Shaping a nanobody against a RelE/ParE family toxin

Our starting design is a nanobody that lies across the helices and an edge of strand on its target, a bacterial RelE/ParE family toxin from a type II toxin-antitoxin system. All structures and outcomes here are model predictions rather than experimental results.

Target sequence: MPKLEFTNAALRDYKKLASAMIDRINRSIDGLETNPLPPGHRKFTAEETLYRVRVGDYRIIYDYHDGSDTLTVTRIRHRREVYR

Starting nanobody: QVQLVESGGGLVQAGGSLRLSCAASGSFSRFALVGWYRQAPGKQRDFLAVISSSENTVYADSVKGRFTISRDNAKNTAYLQMNSLKVEDTAVYYCAAMRRSSSPGTYWGQGTQVTVSS

Co-folded model of the target and the binder:
């Protein structure tokens, strides 16, 4: 199972989360350790290693390479920020 | 099952310091994130600081420069060093950790009271 890592940007996104969303977001991220490509995942970019999953109005963006021992959460963004 | 227990709270005069500890009953090196939150009566739980397994840190603006989060994986403990305490820092302080285990989600401690008197 890959080791979870977080970028500084993802940590900054963490500080903005409402307390009610923390457990749901952490549950989704924890699930990525056992299943890095869960139902509802989507590629975030044309590059195959950057993915997203949805949790309510948020999206968890992560970098995962097949066979890697690391999964890196890069952003936790509100869906209204999707245009970038 | 992992349990988190906060300690080090208490009564302190404004301008003083406290060091909070968050001890885990299991291997602490498995935590991807450890954070500190606080909650004053009638208010929402506020984010204070988070530290990753790579020891990257982020702080809330209200505590930046006064509080320092750290972790010691060998002791299965995270710390919050709180300096230049103000009356407004009075709250129950909680540690939280995210780690895959038999119980998914966030592990929360039961809280430790910090009271800052003028």
């Amino acid at each position: 199972m890959p080791k979870l890592e977080f970028t500084n940007a993802a940590l900054r996104d963490y500080k903005k989360l409402a307390s009610a969303m923390i457990d749901r977001i952490n549950r989704s991220i924890d699930g990525l350790e056992t299943n890095p490509l869960p139902p509802g995942h989507r590629k975030f970019t044309a590059e195959e290693t950057l993915y997203r999953v949805r949790v309510g109005d948020y999206r968890i963006i992560y970098d995962y390479h097949d066979g890697s021992d690391t999964l890196t959460v890069t952003r936790i963004r509100h869906r209204r920020e999707v245009y970038r | 099952q992992v349990q988190l227990v906060e300690s080090g709270g208490g009564l302190v005069q404004a301008g003083g310091s406290l060091r909070l500890s968050c001890a885990a009953s299991g291997s602490f090196s498995r935590f991807a994130l450890v954070g500190w939150y606080r909650q004053a009566p009638g208010k929402q739980r506020d984010f204070l600081a988070v530290i990753s397994s790579s020891e990257n840190t982020v702080y809330a603006d209200s505590v930046k420069g006064r509080f320092t989060i750290s972790r010691d994986n060998a002791k299965n403990t995270a710390y919050l060093q709180m300096n230049s305490l103000k009356v407004e820092d009075t709250a129950v302080y909680y540690c939280a950790a995210m780690r895959r285990s038999s119980s998914p989600g966030t592990y929360w401690g039961q809280g430790t009271q910090v009271t800052v008197s003028s």

Numbering is sequential along each chain, not by an antibody scheme. The binder's CDR1 residues A32 and L33 rest on target L4, F6 and Y14, while V50 and V58 in CDR2 cover target L11. In CDR3, M98 meets target F6, N26 and I29, and R100 forms a salt bridge with target E33. The framework joins in, with Y37 and W108 against target I22, and F47 and D61 at target K15. Each step is compared with the parent, the best design so far.

Step 1 makes S52→M in CDR2 and R100→K in CDR3, which together are predicted to weaken binding. The binder's S52 only grazes target L11, whereas R100 pairs with target E33. Lysine keeps the charge but loses arginine's broad hydrogen-bonding head, and methionine adds bulk. Either could matter, and the variant cannot be placed reliably enough to tell.

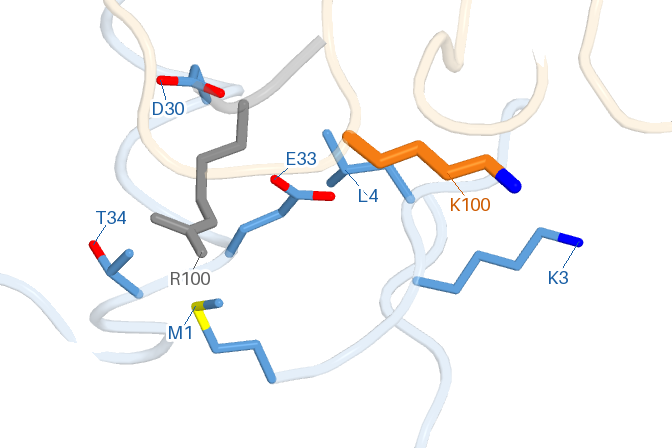
R100→K laid onto the parent's pose near target D30 and E33, with the old side chain gray, the new one orange and target residues blue. These views use one predicted model apiece and draw its polar contacts as dashes; some don't hold up in repeat predictions, and the text doesn't count them.

Step 2, L33→K in CDR1, is flagged as a possible loss of predicted affinity. Leucine lies against the rings of target F6 and Y14, and with lysine no dependable binding geometry emerges. A charge probably costs too much to bury in this greasy patch.

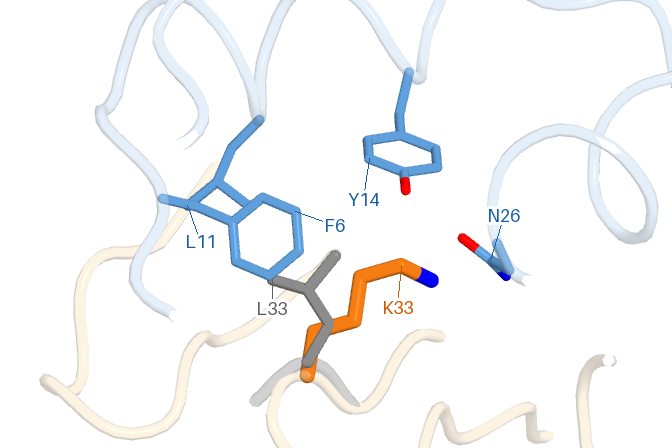
L33→K with target F6, L11, Y14 and N26.

Step 3 combines A32→I, L33→F and P104→H, and the variant is expected to bind less tightly than the parent. The binder's A32 and L33 touch target L4, F6 and Y14, while P104 in CDR3 skims target R27 and D30. Enlarging both CDR1 residues may crowd the site, but the variant's placement is uncertain and no substitution can be singled out.

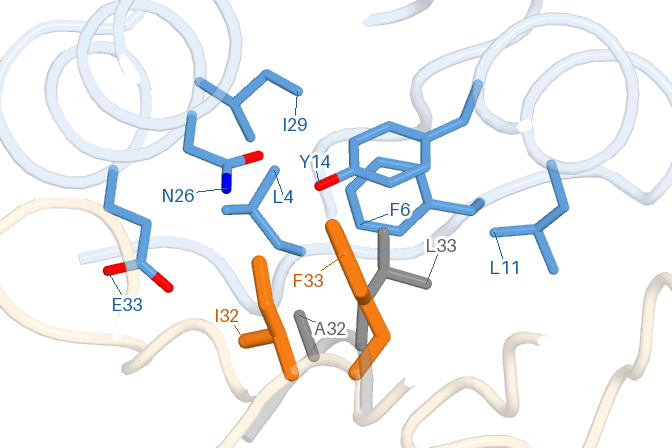
A32→I and L33→F with target L4, F6, L11 and Y14.

In step 4, L33→T, S54→A and N56→T weaken predicted binding. Threonine offers target F6 and Y14 less nonpolar surface than leucine, and alanine cannot make the serine's hydrogen bond to target E5. The binder's N56 has little contact to lose. Without a trustworthy complex these remain possible explanations, and the starting design stays the parent.

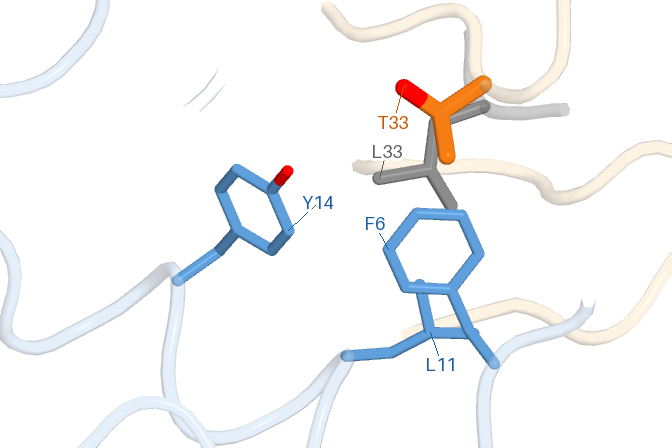
L33→T with target F6, L11 and Y14.

Step 5, M98→F in CDR3, registers as a possible gain in computed affinity. Phenylalanine keeps methionine's contacts with target F6, N26 and I29 and extends to L4 and D30. The binder's R100 also meets target L4, while A32 lets go of it. A less flexible hydrophobic side chain seems to suit this hollow between strand and helix, and F98 is carried forward.

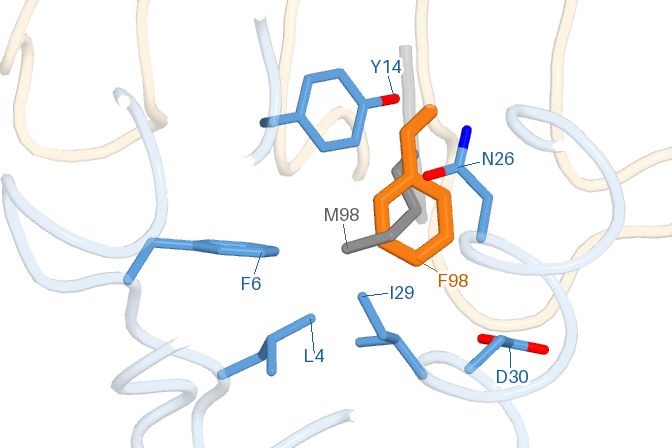
M98→F with target L4, F6, N26, I29 and D30.

Step 6 tries L33→R, and this variant is predicted to bind far less tightly than the parent. Leucine's fit against target F6 and Y14 gives way to an unresolved arrangement. As with lysine, the likely trouble is a long, charged side chain on a nonpolar surface.

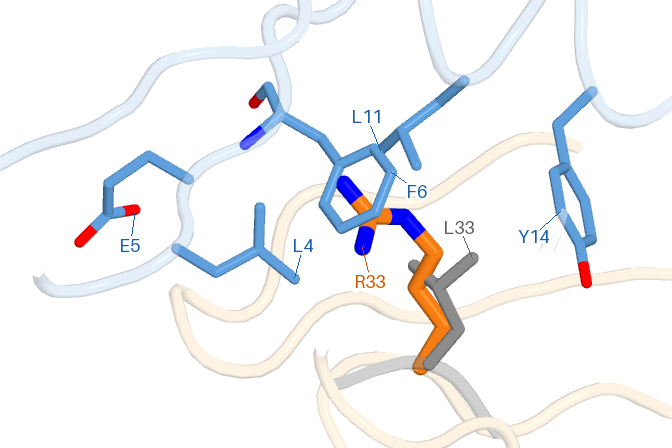
L33→R laid onto the parent's pose beside target F6, L11 and Y14.

Step 7, N56→Q in CDR2, improves modelled binding. Asparagine only brushes target F6, N8 and L11. Glutamine hydrogen-bonds to the F6 backbone and to N8, and lies against L11, so one extra methylene apparently brings the amide within reach. Elsewhere, the binder's F47 gains target Y14, and Y59 loses a backbone hydrogen bond to target K15. Q56 joins the parent.

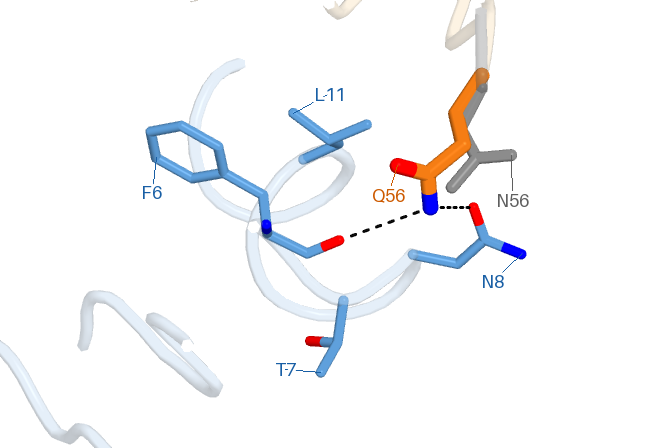
N56→Q with target F6, T7, N8 and L11.

Step 8 pairs F98→L with S101→L in CDR3, and the prediction is a possible affinity loss. L98 keeps target F6, N26 and I29 but gives up L4 and D30, while binder position 101 retains its backbone hydrogen bond to target D30. Farther off, the binder's Q56 loses target N8 and L11. This step alone cannot say which leucine is responsible.

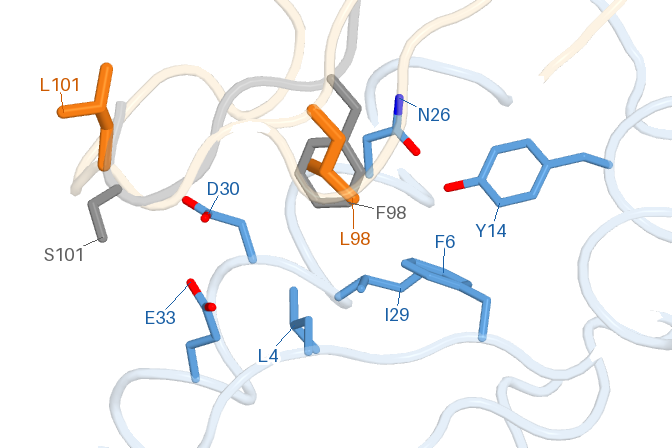
F98→L and S101→L with target L4, F6, I29 and D30.

Step 9 makes F98→L alone, and the variant is expected to bind about as tightly as the parent. Leucine touches target N26, I29 and D30 but no longer L4 or F6. The binder's A32 returns to target L4, perhaps compensating. So a ring is not essential here, and the previous loss probably involves S101→L, alone or in combination. The parent keeps F98.

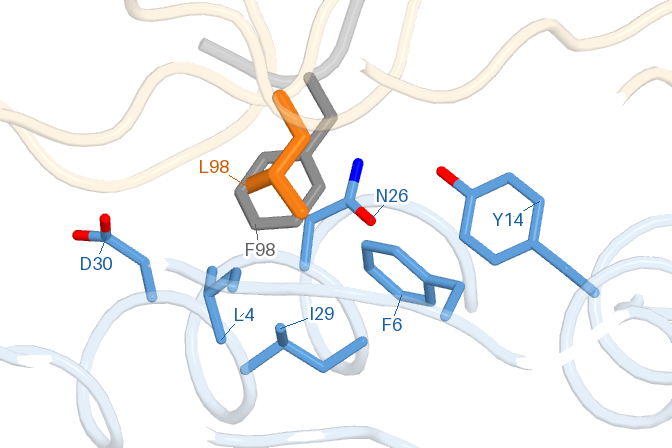
F98→L with target L4, F6, N26, I29 and D30.

Step 10, S103→G in CDR3, has no clear effect on predicted binding. Serine scarcely reaches target R27, and glycine makes a backbone hydrogen bond to it. The binder's T106 also gains a hydrogen bond to target D23. New bonds on an exposed surface may merely replace bonds to water, and the substitution is not kept.

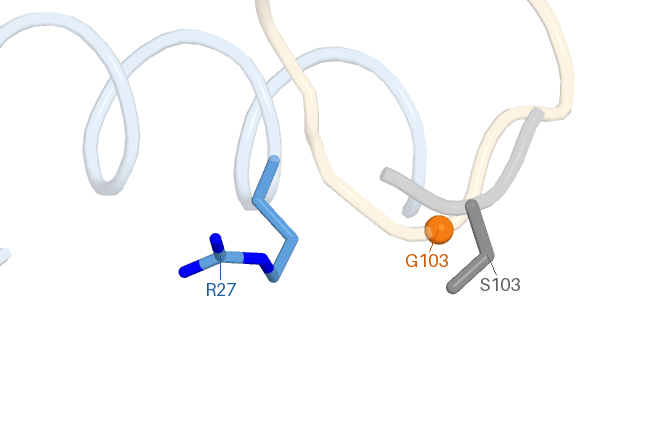
S103→G beside target R27.

Step 11 makes S101→G and P104→Y in CDR3, flagged together as a possible gain in predicted affinity. Glycine preserves the backbone hydrogen bond to target D30, and tyrosine, like proline, only skims target R27. The binder's R100 loses a hydrogen bond to the backbone of target P2. These contacts do not explain the gain, though a freer loop might settle better. Both substitutions are carried forward.

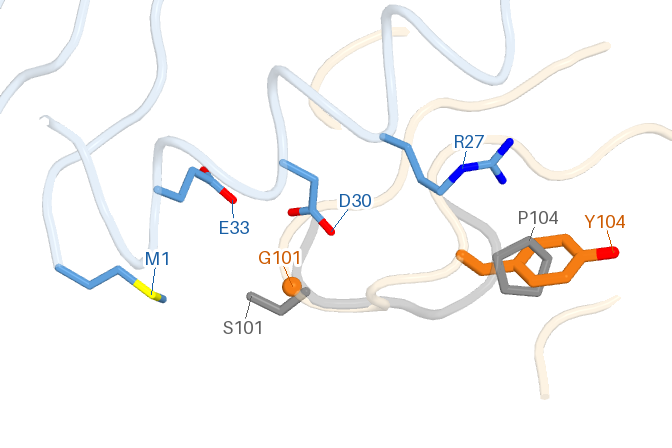
S101→G and P104→Y with target R27, D30 and E33.

Step 12 makes S103→G on this new parent, and the variant is modelled to bind about as tightly. Serine and glycine both hydrogen-bond to target D30 through the backbone, so the side chain appears dispensable. The parent is unchanged.

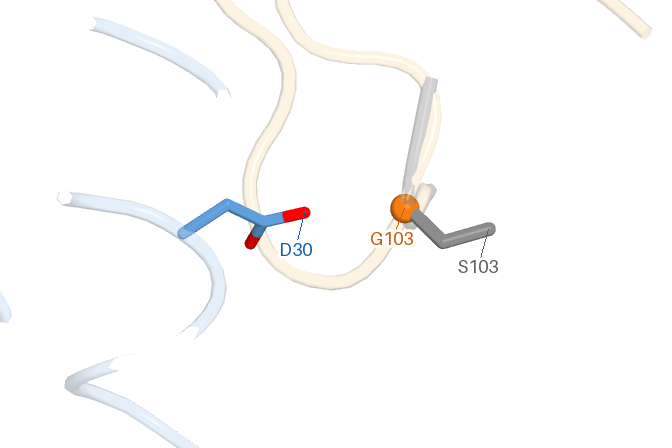
S103→G beside target D30.

In step 13, L33→F, Y59→P and F98→W greatly weaken predicted binding. The binder's L33 and F98 flank target F6, and larger rings at both may overfill the space. Y59 has only a glancing contact with target K15, but proline could distort its strand. No credible complex is obtained, so the causes cannot be separated.

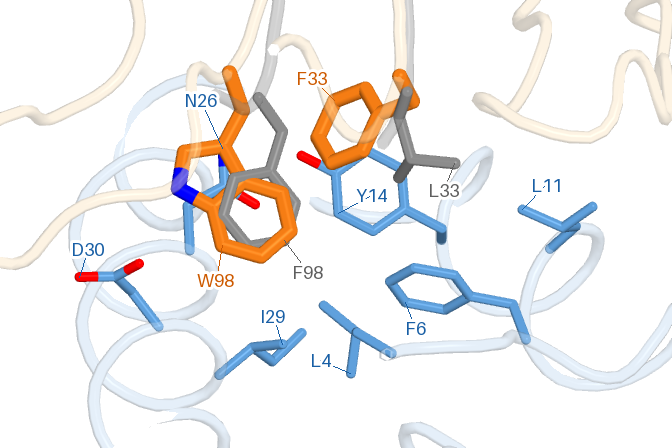
L33→F and F98→W with target F6, L11, Y14 and I29.

Step 14, Y104→D, probably makes no difference to computed affinity. Both side chains stay at the fringe of target R27, and aspartate forms no salt bridge with it. The tyrosine ring therefore seems unlikely to explain step 11, although the parent retains it.

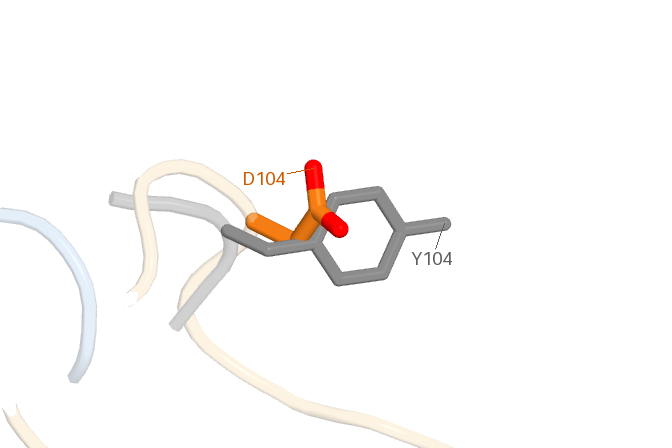
Y104→D, with no target residue close enough to be drawn.

Step 15 combines V58→L with R100→H, and the variant is predicted to bind far less tightly than the parent. Leucine covers the same target L11, R12 and K15 as valine, but the binder's L33 loses target L11 and F47 loses target Y14. Histidine, shorter than arginine and mostly neutral, trades the salt bridge with target E33 for a hydrogen bond and loses target L4. The lost charge pair and extra CDR2 bulk are both plausible causes.

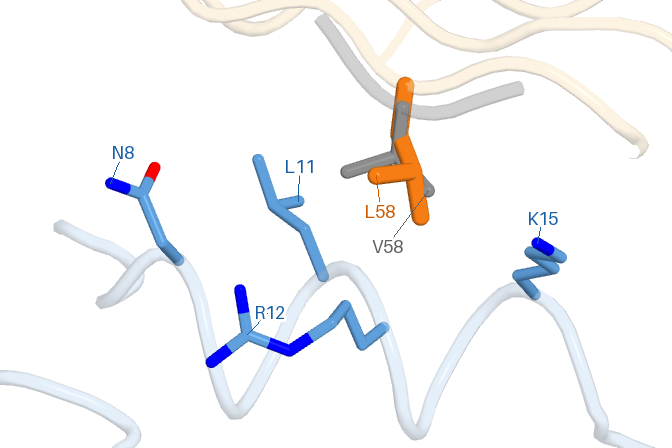
V58→L with target N8, L11, R12 and K15.

Step 16 brings F31→I in CDR1 with R99→E and S103→G in CDR3, and together they improve predicted binding. Binder position 31 has no lasting target contact before or after, position 99 stays marginal to target D30, and position 103 keeps its backbone bond to that residue. The contacts leave the gain unexplained. Since S103→G alone was neutral on this parent, the other substitutions or the combination probably matter. All three are kept.

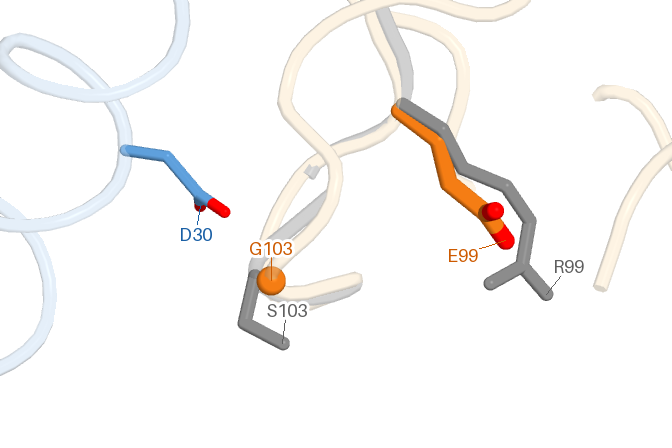
R99→E and S103→G near target D30.

This is the best design overall, carrying F31→I, N56→Q, M98→F, R99→E, S101→G, S103→G and P104→Y. It is predicted to bind far better than the start, with moderate confidence in the interface.

Final nanobody: QVQLVESGGGLVQAGGSLRLSCAASGSFSRIALVGWYRQAPGKQRDFLAVISSSEQTVYADSVKGRFTISRDNAKNTAYLQMNSLKVEDTAVYYCAAFERGSGYGTYWGQGTQVTVSS

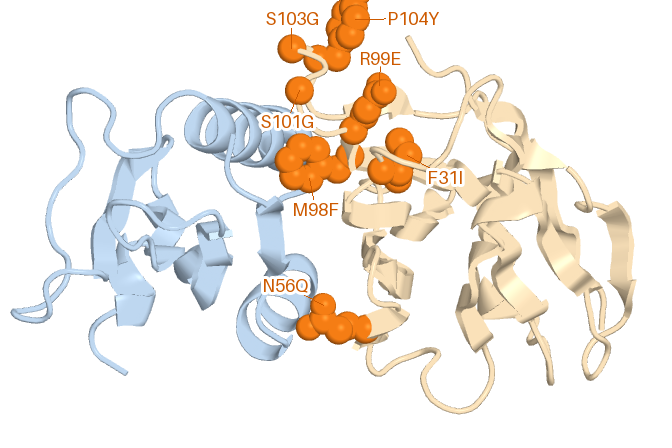
The final complex, with the target pale blue, the binder pale orange and side chains that differ from the start as orange spheres.

For this target, the predictions favor a well-fitted hydrophobic center. Leucine at binder position 33 covers target F6, L11 and Y14, and phenylalanine at 98, or leucine about equally, sits against target N26 and I29. The binder's V50 and V58 cover target L11, and Y37 and W108 cover target I22, though their individual contributions are untested.

Around that center, the predictions favor polar groups that reach their partners: binder Q56 for target N8 and the F6 backbone, with R100 retained for target E33 and D61 for target K15. Binder positions 101 to 104 meet target D30 and R27 through the backbone, and glycine is accommodated at 101 and 103. The clearest thing to avoid is a positive charge at binder position 33. Larger rings at 33 or 98, leucine at 101 and replacements for R100 also appear in variants with weaker predicted binding, but always alongside other substitutions, so those cautions are less certain.